# Designing a nanobody against a DUF1659 domain-containing protein

The target is a DUF1659 domain-containing protein from Veillonellaceae.

Target sequence: MKGGDRMRTQQVSAKMKVIMNRDGKSRTFTMSKLRSGAEAANVYTAAKAVSALQKGDLAAVHMVVDTKIEA

Starting design, a nanobody numbered sequentially along the chain: QVQLVESGGGLVQPGGRLRLSCAASGFTSSIFLMQWYRQSPGTERELVAAILIDFGYADYGDSVKGRFTISRDNAKTTVYLEMNSLKPEDTATYYCSAWADTREYWGRGTQVTVSS

Structures and outcomes alike are computed here; no binding has been measured in an assay.

## 1. Phe32Asn

The first design carries the mutation Phe32Asn, and its modelled interface deteriorates against the starting design. Position 32 lies in CDR1, the first of the nanobody's three binding loops. Neither version is placed on the target with confidence, so no contact can be compared. Asn replaces a greasy aromatic ring with a smaller polar group, which probably costs the loop nonpolar surface. The starting design remains the best so far.

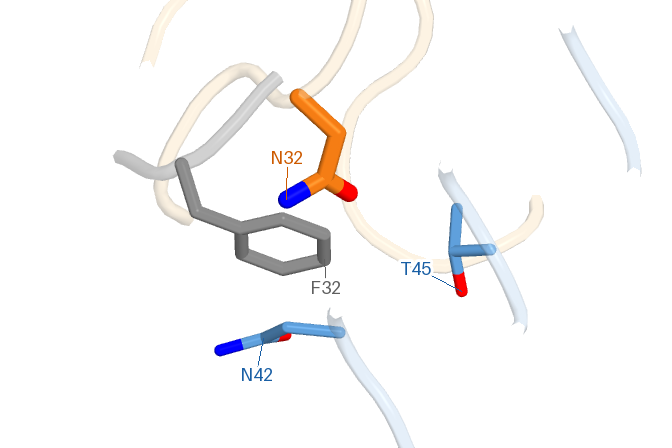
Phe32Asn in close-up, with the old side chain in gray, the new one in orange and target residues Asn42 and Thr45 in blue. Here and below, any dashes link polar atoms that lie close in one sampled model; the text goes by what most predictions agree on, which may be fewer bonds.

## 2. Phe32Tyr/Asp54Arg

Phe32Tyr/Asp54Arg pairs a CDR1 mutation with one in CDR2, and predicted affinity decreases relative to the starting design, which is kept. Tyr retains the ring at position 32 and adds a hydroxyl; Arg reverses the charge at position 54. The model again gives no dependable placement before or after. Because the two changes arrive together, the loss cannot be assigned to either.

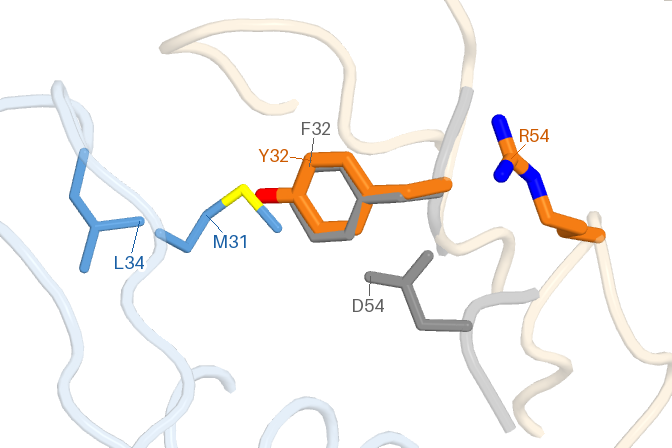
Phe32Tyr and Asp54Arg, with the old binder laid onto the new pose and target residues Met31 and Leu34 drawn.

## 3. Asp54Ser/Phe55Trp/Tyr57Ile

With Asp54Ser/Phe55Trp/Tyr57Ile, three CDR2 positions change at once, and the modelled interface deteriorates. The starting design stays in place. Ser removes a negative charge, Trp enlarges an aromatic side chain, and Ile exchanges an aromatic ring for a branched aliphatic group. With no trustworthy pose on either side of the comparison, the contacts cannot say which of these matters.

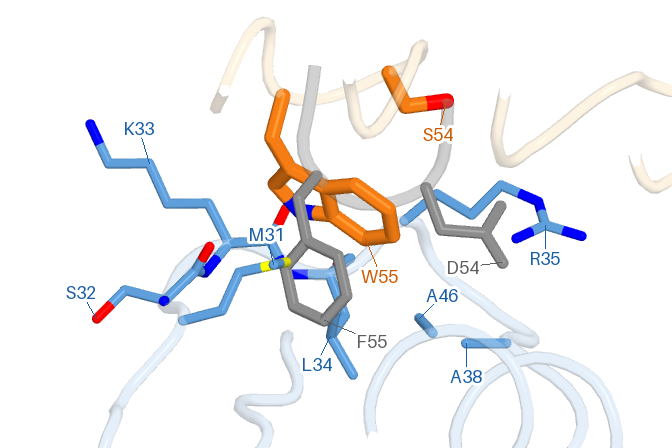
Asp54Ser and Phe55Trp, with target residues including Met31, Leu34, Arg35 and Ala46 drawn.

## 4. Phe55Tyr

Phe55Tyr leaves predicted affinity essentially unchanged, so the starting design is still the one carried forward. This CDR2 mutation adds a hydroxyl and keeps the aromatic ring. That the ring is preserved may be why so little shifts, though the binding pose is too uncertain in both versions to show what residue 55 touches.

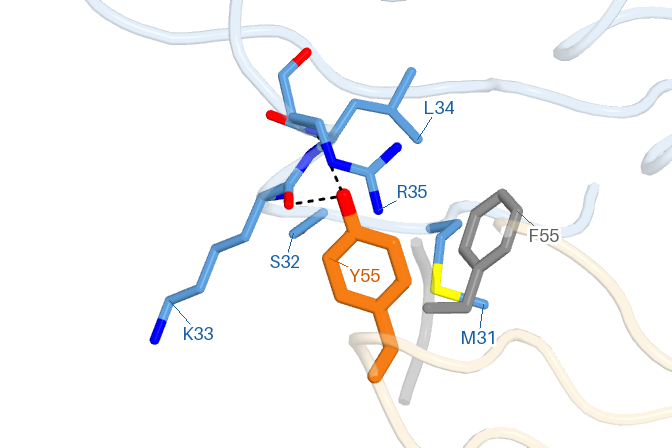
Phe55Tyr, with the old binder laid onto the new pose and target residues Met31 to Arg35 drawn.

## 5. Phe32Asp

Phe32Asp returns to CDR1, and the modelled interface is worse than that of the starting design, which is retained. Asp is small and negatively charged where Phe is large and nonpolar. A likely reason for the drop is the loss of nonpolar aromatic surface, as with Asn at this position. No reliable contacts are available to confirm it.

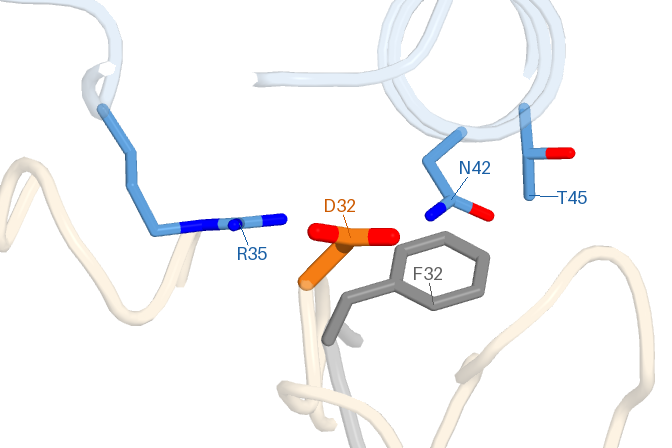
Phe32Asp, with target residues Arg35, Asn42 and Thr45 drawn.

## 6. Tyr57Leu

Tyr57Leu, a single mutation in CDR2, lowers predicted affinity, and the starting design is kept. Leu is nonpolar and flexible, without the ring or the hydroxyl of Tyr. Since neither model settles into a confident arrangement, the contacts do not explain the result.

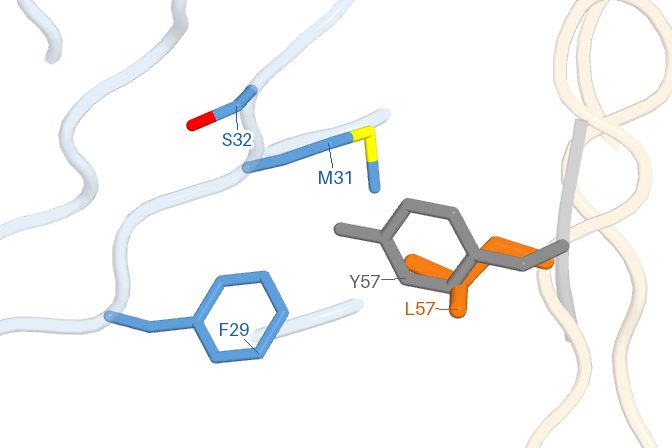
Tyr57Leu, with target residues Phe29, Met31 and Ser32 drawn.

## 7. Phe32Ser/Asp54Tyr/Tyr57Met

Phe32Ser/Asp54Tyr/Tyr57Met spans CDR1 and CDR2, and its modelled interface deteriorates relative to the starting design, which is not replaced. The combination takes a ring away at 32, adds one at 54, and swaps another for a flexible thioether chain at 57. The individual effects cannot be separated, and the pose stays unresolved throughout.

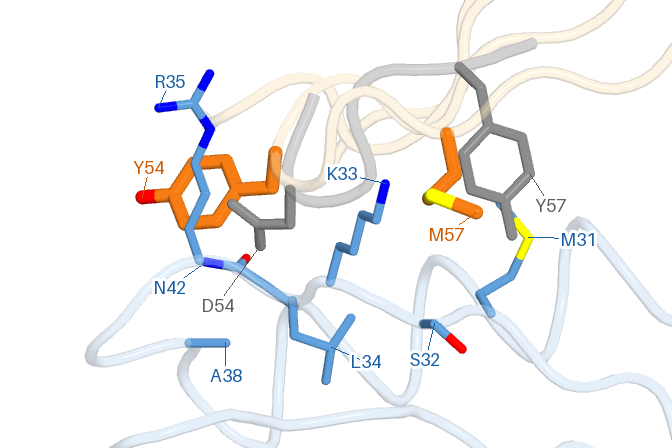
Asp54Tyr and Tyr57Met, with target residues including Met31, Leu34, Arg35 and Asn42 drawn.

## 8. Phe55Met/Tyr57Val

In Phe55Met/Tyr57Val, two aromatic CDR2 residues become aliphatic or thioether side chains. Predicted affinity decreases, and the starting design remains the reference. Losing two rings together may be costly, but which loss counts is unknown, and no confident contacts exist on either side to settle it.

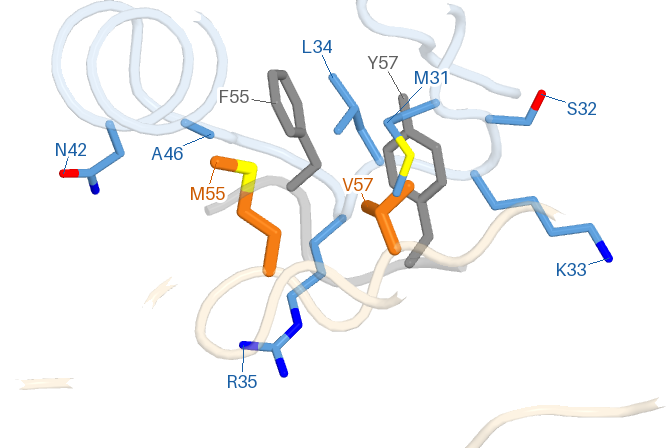
Phe55Met and Tyr57Val, with the old binder laid onto the new pose and target residues including Met31, Leu34 and Ala46 drawn.

## 9. Ala50Val/Asp54Leu/Thr102Ser

Ala50Val/Asp54Leu/Thr102Ser changes two CDR2 positions and one in CDR3. The modelled interface improves, and this becomes the best design so far. It also gains what the starting design lacks, a confident pose. Binder Val50 rests against target Leu53. Binder Leu54 sits against target Leu34, while its backbone hydrogen-bonds with the backbone of target Arg35. Ser102 makes only slight contact with target Asn42. Swapping charged Asp for nonpolar Leu plausibly suits Leu34, but the three mutations are not tested apart.

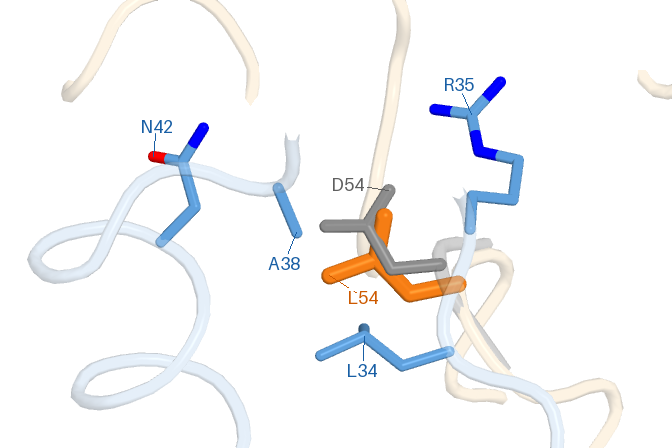
Asp54Leu, with target residues Leu34, Arg35, Ala38 and Asn42 drawn.

## 10. Tyr57Phe

Tyr57Phe, now made in the improved background, weakens the modelled interface, and the best design so far is unchanged. Before the mutation, binder Tyr57 in CDR2 lies against target Met31; afterwards the confident pose is lost. Phe differs only by lacking the hydroxyl, so that polar group may matter, although no hydrogen bond from it is seen.

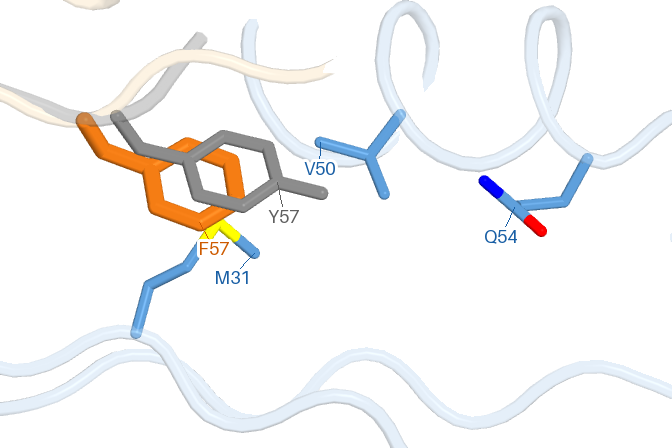
Tyr57Phe, with target residues Met31, Val50 and Gln54 drawn.

## 11. Trp99Thr

Trp99Thr, in CDR3, decreases predicted affinity, so the best design so far keeps its Trp. That side chain packs against target Thr45. With Thr in its place, the model no longer finds a confident pose. The likely reason is size: Thr offers far less surface than the broad aromatic ring system it replaces.

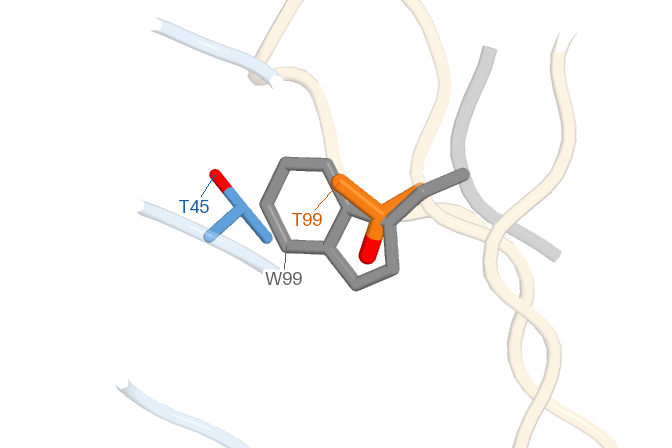
Trp99Thr, with target residue Thr45 drawn.

## 12. Ser30Tyr

Ser30Tyr, in CDR1, brings no appreciable change in predicted affinity and is not carried forward. Ser30 has no lasting contact with the target. Tyr30 does, both hydrogen-bonding to target Arg35 and packing against it. The new contacts evidently add nothing overall in the model, and the contacts themselves do not show what offsets them.

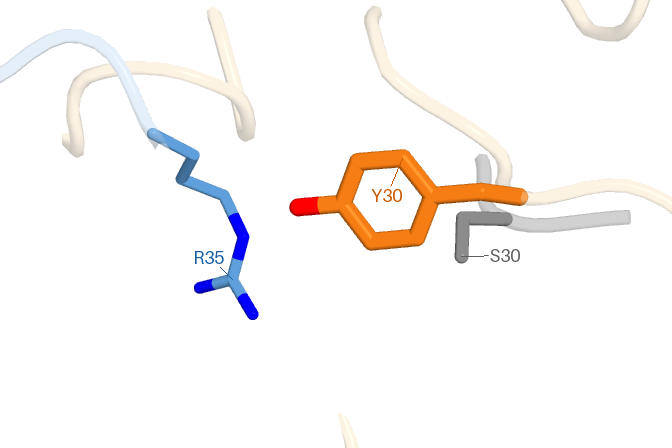
Ser30Tyr, with target residue Arg35 drawn.

## 13. Tyr57Leu/Asp101Ser

Tyr57Leu/Asp101Ser joins a CDR2 mutation to one in CDR3. The modelled interface improves by a large margin, and this is the new best design so far. The direct contacts do not account for it: Leu57 has only a marginal touch on target Met31, where Tyr57 packed firmly, and residue 101 has no steady contact before or after. Elsewhere, binder Leu33 now packs on target Thr45 and binder Leu47 on target Ala49. The gain may come through these neighbors, but the two mutations cannot be credited separately.

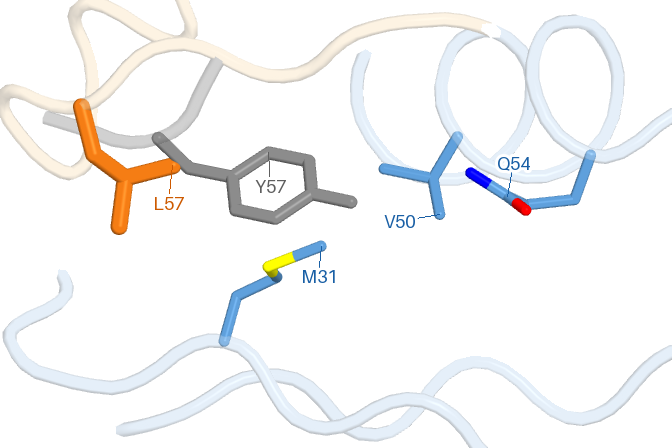
Tyr57Leu, with target residues Met31, Val50 and Gln54 drawn.

## 14. Leu54Ile/Phe55Leu

Leu54Ile/Phe55Leu alters two adjacent CDR2 residues, and predicted affinity falls sharply. The best design so far stands. In it, binder Leu54 packs on target Leu34, Asn42 and Val43 and pairs backbone to backbone with Arg35, while binder Phe55 covers target Met16, Met31 and Leu34. The variant has no confident pose in which to find these contacts. Both replacements are nonpolar, so side-chain shape may be what matters, though the share of each is unresolved.

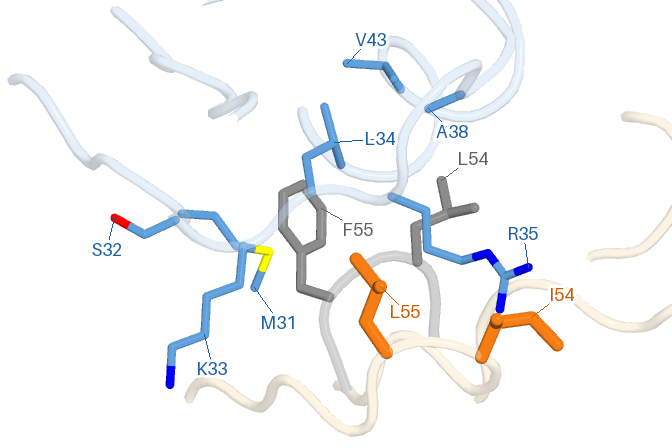
Leu54Ile and Phe55Leu, with target residues including Met31, Leu34, Arg35 and Val43 drawn.

## 15. Asp59Leu

Asp59Leu, near the end of CDR2, improves the modelled interface and becomes the best design so far. Residue 59 packs on target Leu53 both before and after, while a contact between binder Leu52 and target Met31 disappears. The gain probably reflects a better chemical match, since nonpolar Leu suits a leucine neighbor better than charged Asp does.

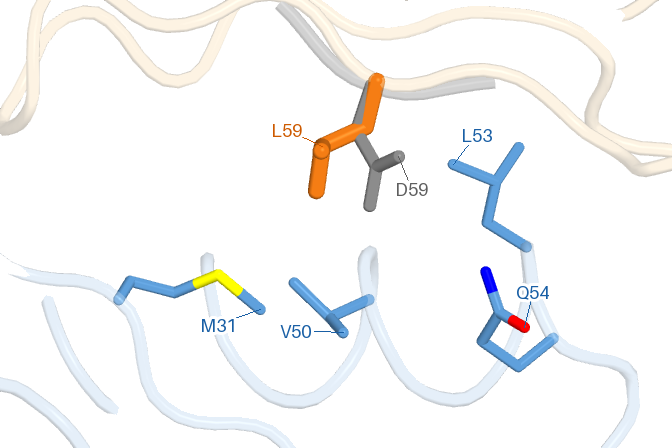
Asp59Leu, with target residues Met31, Val50, Leu53 and Gln54 drawn.

## 16. Leu54Asn/Phe55Val

Leu54Asn/Phe55Val makes the modelled interface much worse, and the best design so far is kept. The old side chains cover target Leu34 together, with Leu54 also reaching Asn42 and Val43 and Phe55 reaching Met16 and Met31. No confident pose survives the change. Asn is polar and Val is small, so reduced nonpolar cover is a reasonable inference, but the pair cannot be divided.

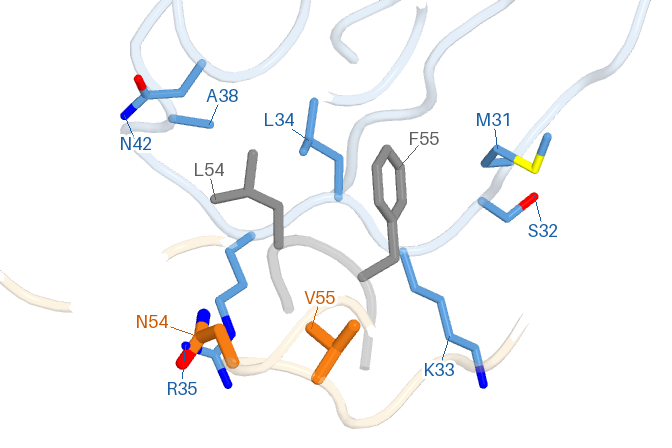
Leu54Asn and Phe55Val, with the variant laid onto the earlier design's pose and target residues including Met31, Leu34 and Asn42 drawn.

## 17. Val50Ala/Leu54Asp

Val50Ala/Leu54Asp sharply reduces predicted affinity, leaving the best design so far in place. Ala50 scarcely reaches target Leu53, which Val50 packed against. Asp54 gains a salt bridge with target Arg35 but gives up Leu54's packing on Leu34, Asn42 and Val43. Binder Phe55 and Leu59 pick up extra contacts, whereas binder Glu46 loses its salt bridge with target Lys55 and Leu47 its packing on Ala49. The new charge pair apparently does not repay the lost nonpolar packing, though two mutations share the result.

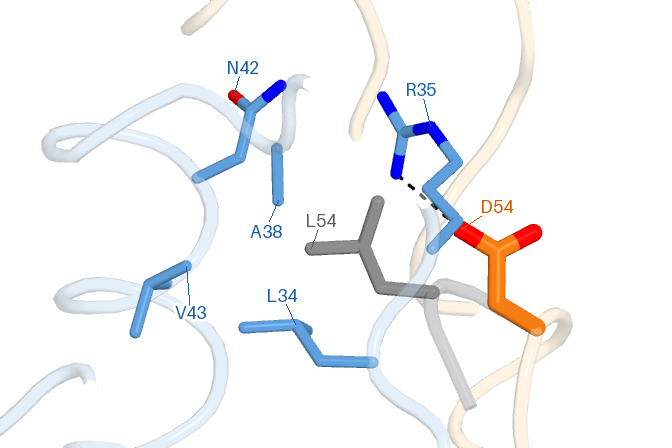
Leu54Asp, with target residues Leu34, Arg35, Ala38, Asn42 and Val43 drawn.

## 18. Phe55Trp

Phe55Trp, alone this time, causes a large drop in predicted affinity, and Phe is retained in the best design so far. Yet Trp55 keeps the packing on target Met16, Met31 and Leu34, adds Ala46, and its side chain hydrogen-bonds to the backbone of Met31 and Ser32. One loss is visible: binder Leu54 no longer packs on target Val43. The larger Trp may crowd its surroundings, a cost that a list of contacts would not reveal.

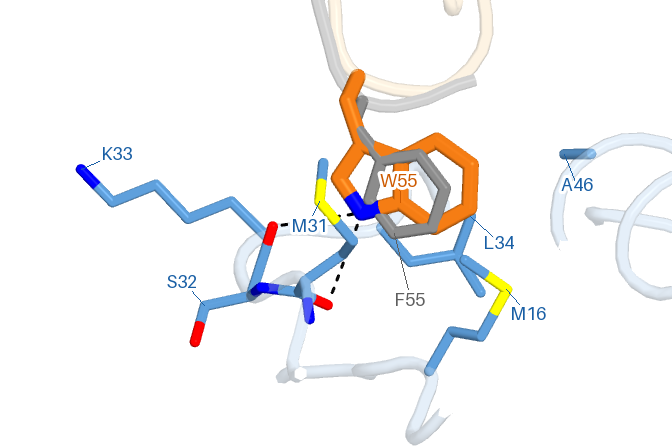
Phe55Trp, with target residues including Met16, Met31, Leu34 and Ala46 drawn.

## 19. Ile53Asn

Ile53Asn, in CDR2, weakens the modelled interface, so it is not adopted. The backbone of residue 53 hydrogen-bonds to target Arg35 with either side chain. Binder Leu52 even regains packing on target Met31, and Phe55 adds Ser32 and Lys33. These contacts do not explain the decline.

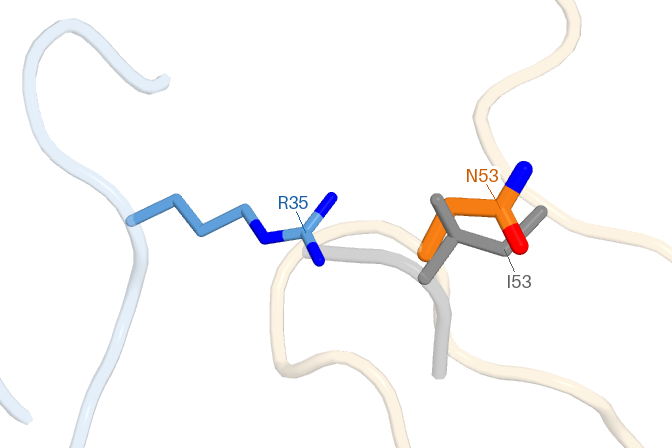
Ile53Asn, with target residue Arg35 drawn.

## The overall best design

The best design overall is the one reached with Asp59Leu. It differs from the start by Ala50Val/Asp54Leu/Tyr57Leu/Asp59Leu/Asp101Ser/Thr102Ser, and its modelled interface is far better and confidently placed.

Final sequence: QVQLVESGGGLVQPGGRLRLSCAASGFTSSIFLMQWYRQSPGTERELVAVILILFGLALYGDSVKGRFTISRDNAKTTVYLEMNSLKPEDTATYYCSAWASSREYWGRGTQVTVSS

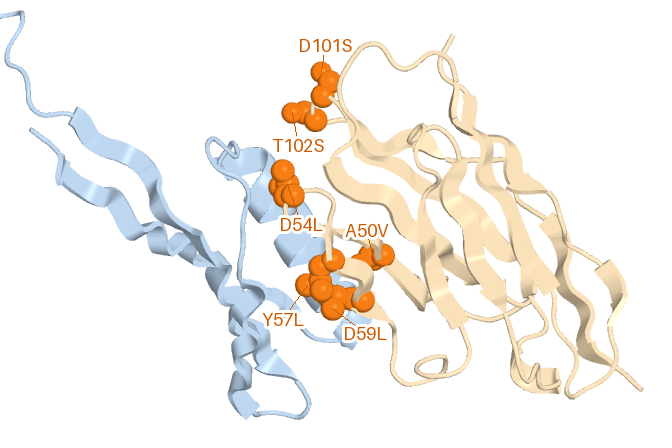
The whole complex, with the target in pale blue, the binder in pale orange and the side chains that differ from the start as orange spheres.

## What this target wants from a binder

The predictions favor a mostly nonpolar interface centered on CDR2. Leu54 and Phe55 anchor it, covering target Met16, Met31, Leu34, Asn42 and Val43. At 55 the evidence favors Phe: Trp alone is much worse, Tyr is neutral in the starting background, and smaller side chains fail only in combinations. At 54, Leu is the best choice seen, but every alternative arrives with another mutation, so its own contribution stays uncertain.

Around target Leu53, aliphatic side chains look suitable: Leu47, Val50 and Leu59. Only Leu59 is supported by a mutation tested alone. Aromatic residues serve the region near target Thr45, where Phe32 and Trp99 pack; Asn or Asp at 32 and Thr at 99 are each predicted to weaken binding. Ile53 is also worth keeping, for reasons the contacts leave open.

Position 57 depends on context. Leu is unfavorable there in the starting design, yet belongs to a strongly favorable pair with Ser101 later.

The predictions advise against placing polar or charged groups where nonpolar packing is needed, and against judging a mutation by its added contacts. A salt bridge or hydrogen bond to Arg35, or hydrogen bonds to the backbone of Met31 and Ser32, brings no predicted gain in the designs that acquire them. The salt bridge between binder Glu46 and target Lys55 is present in the best model, but position 46 is never varied, so its value is unknown.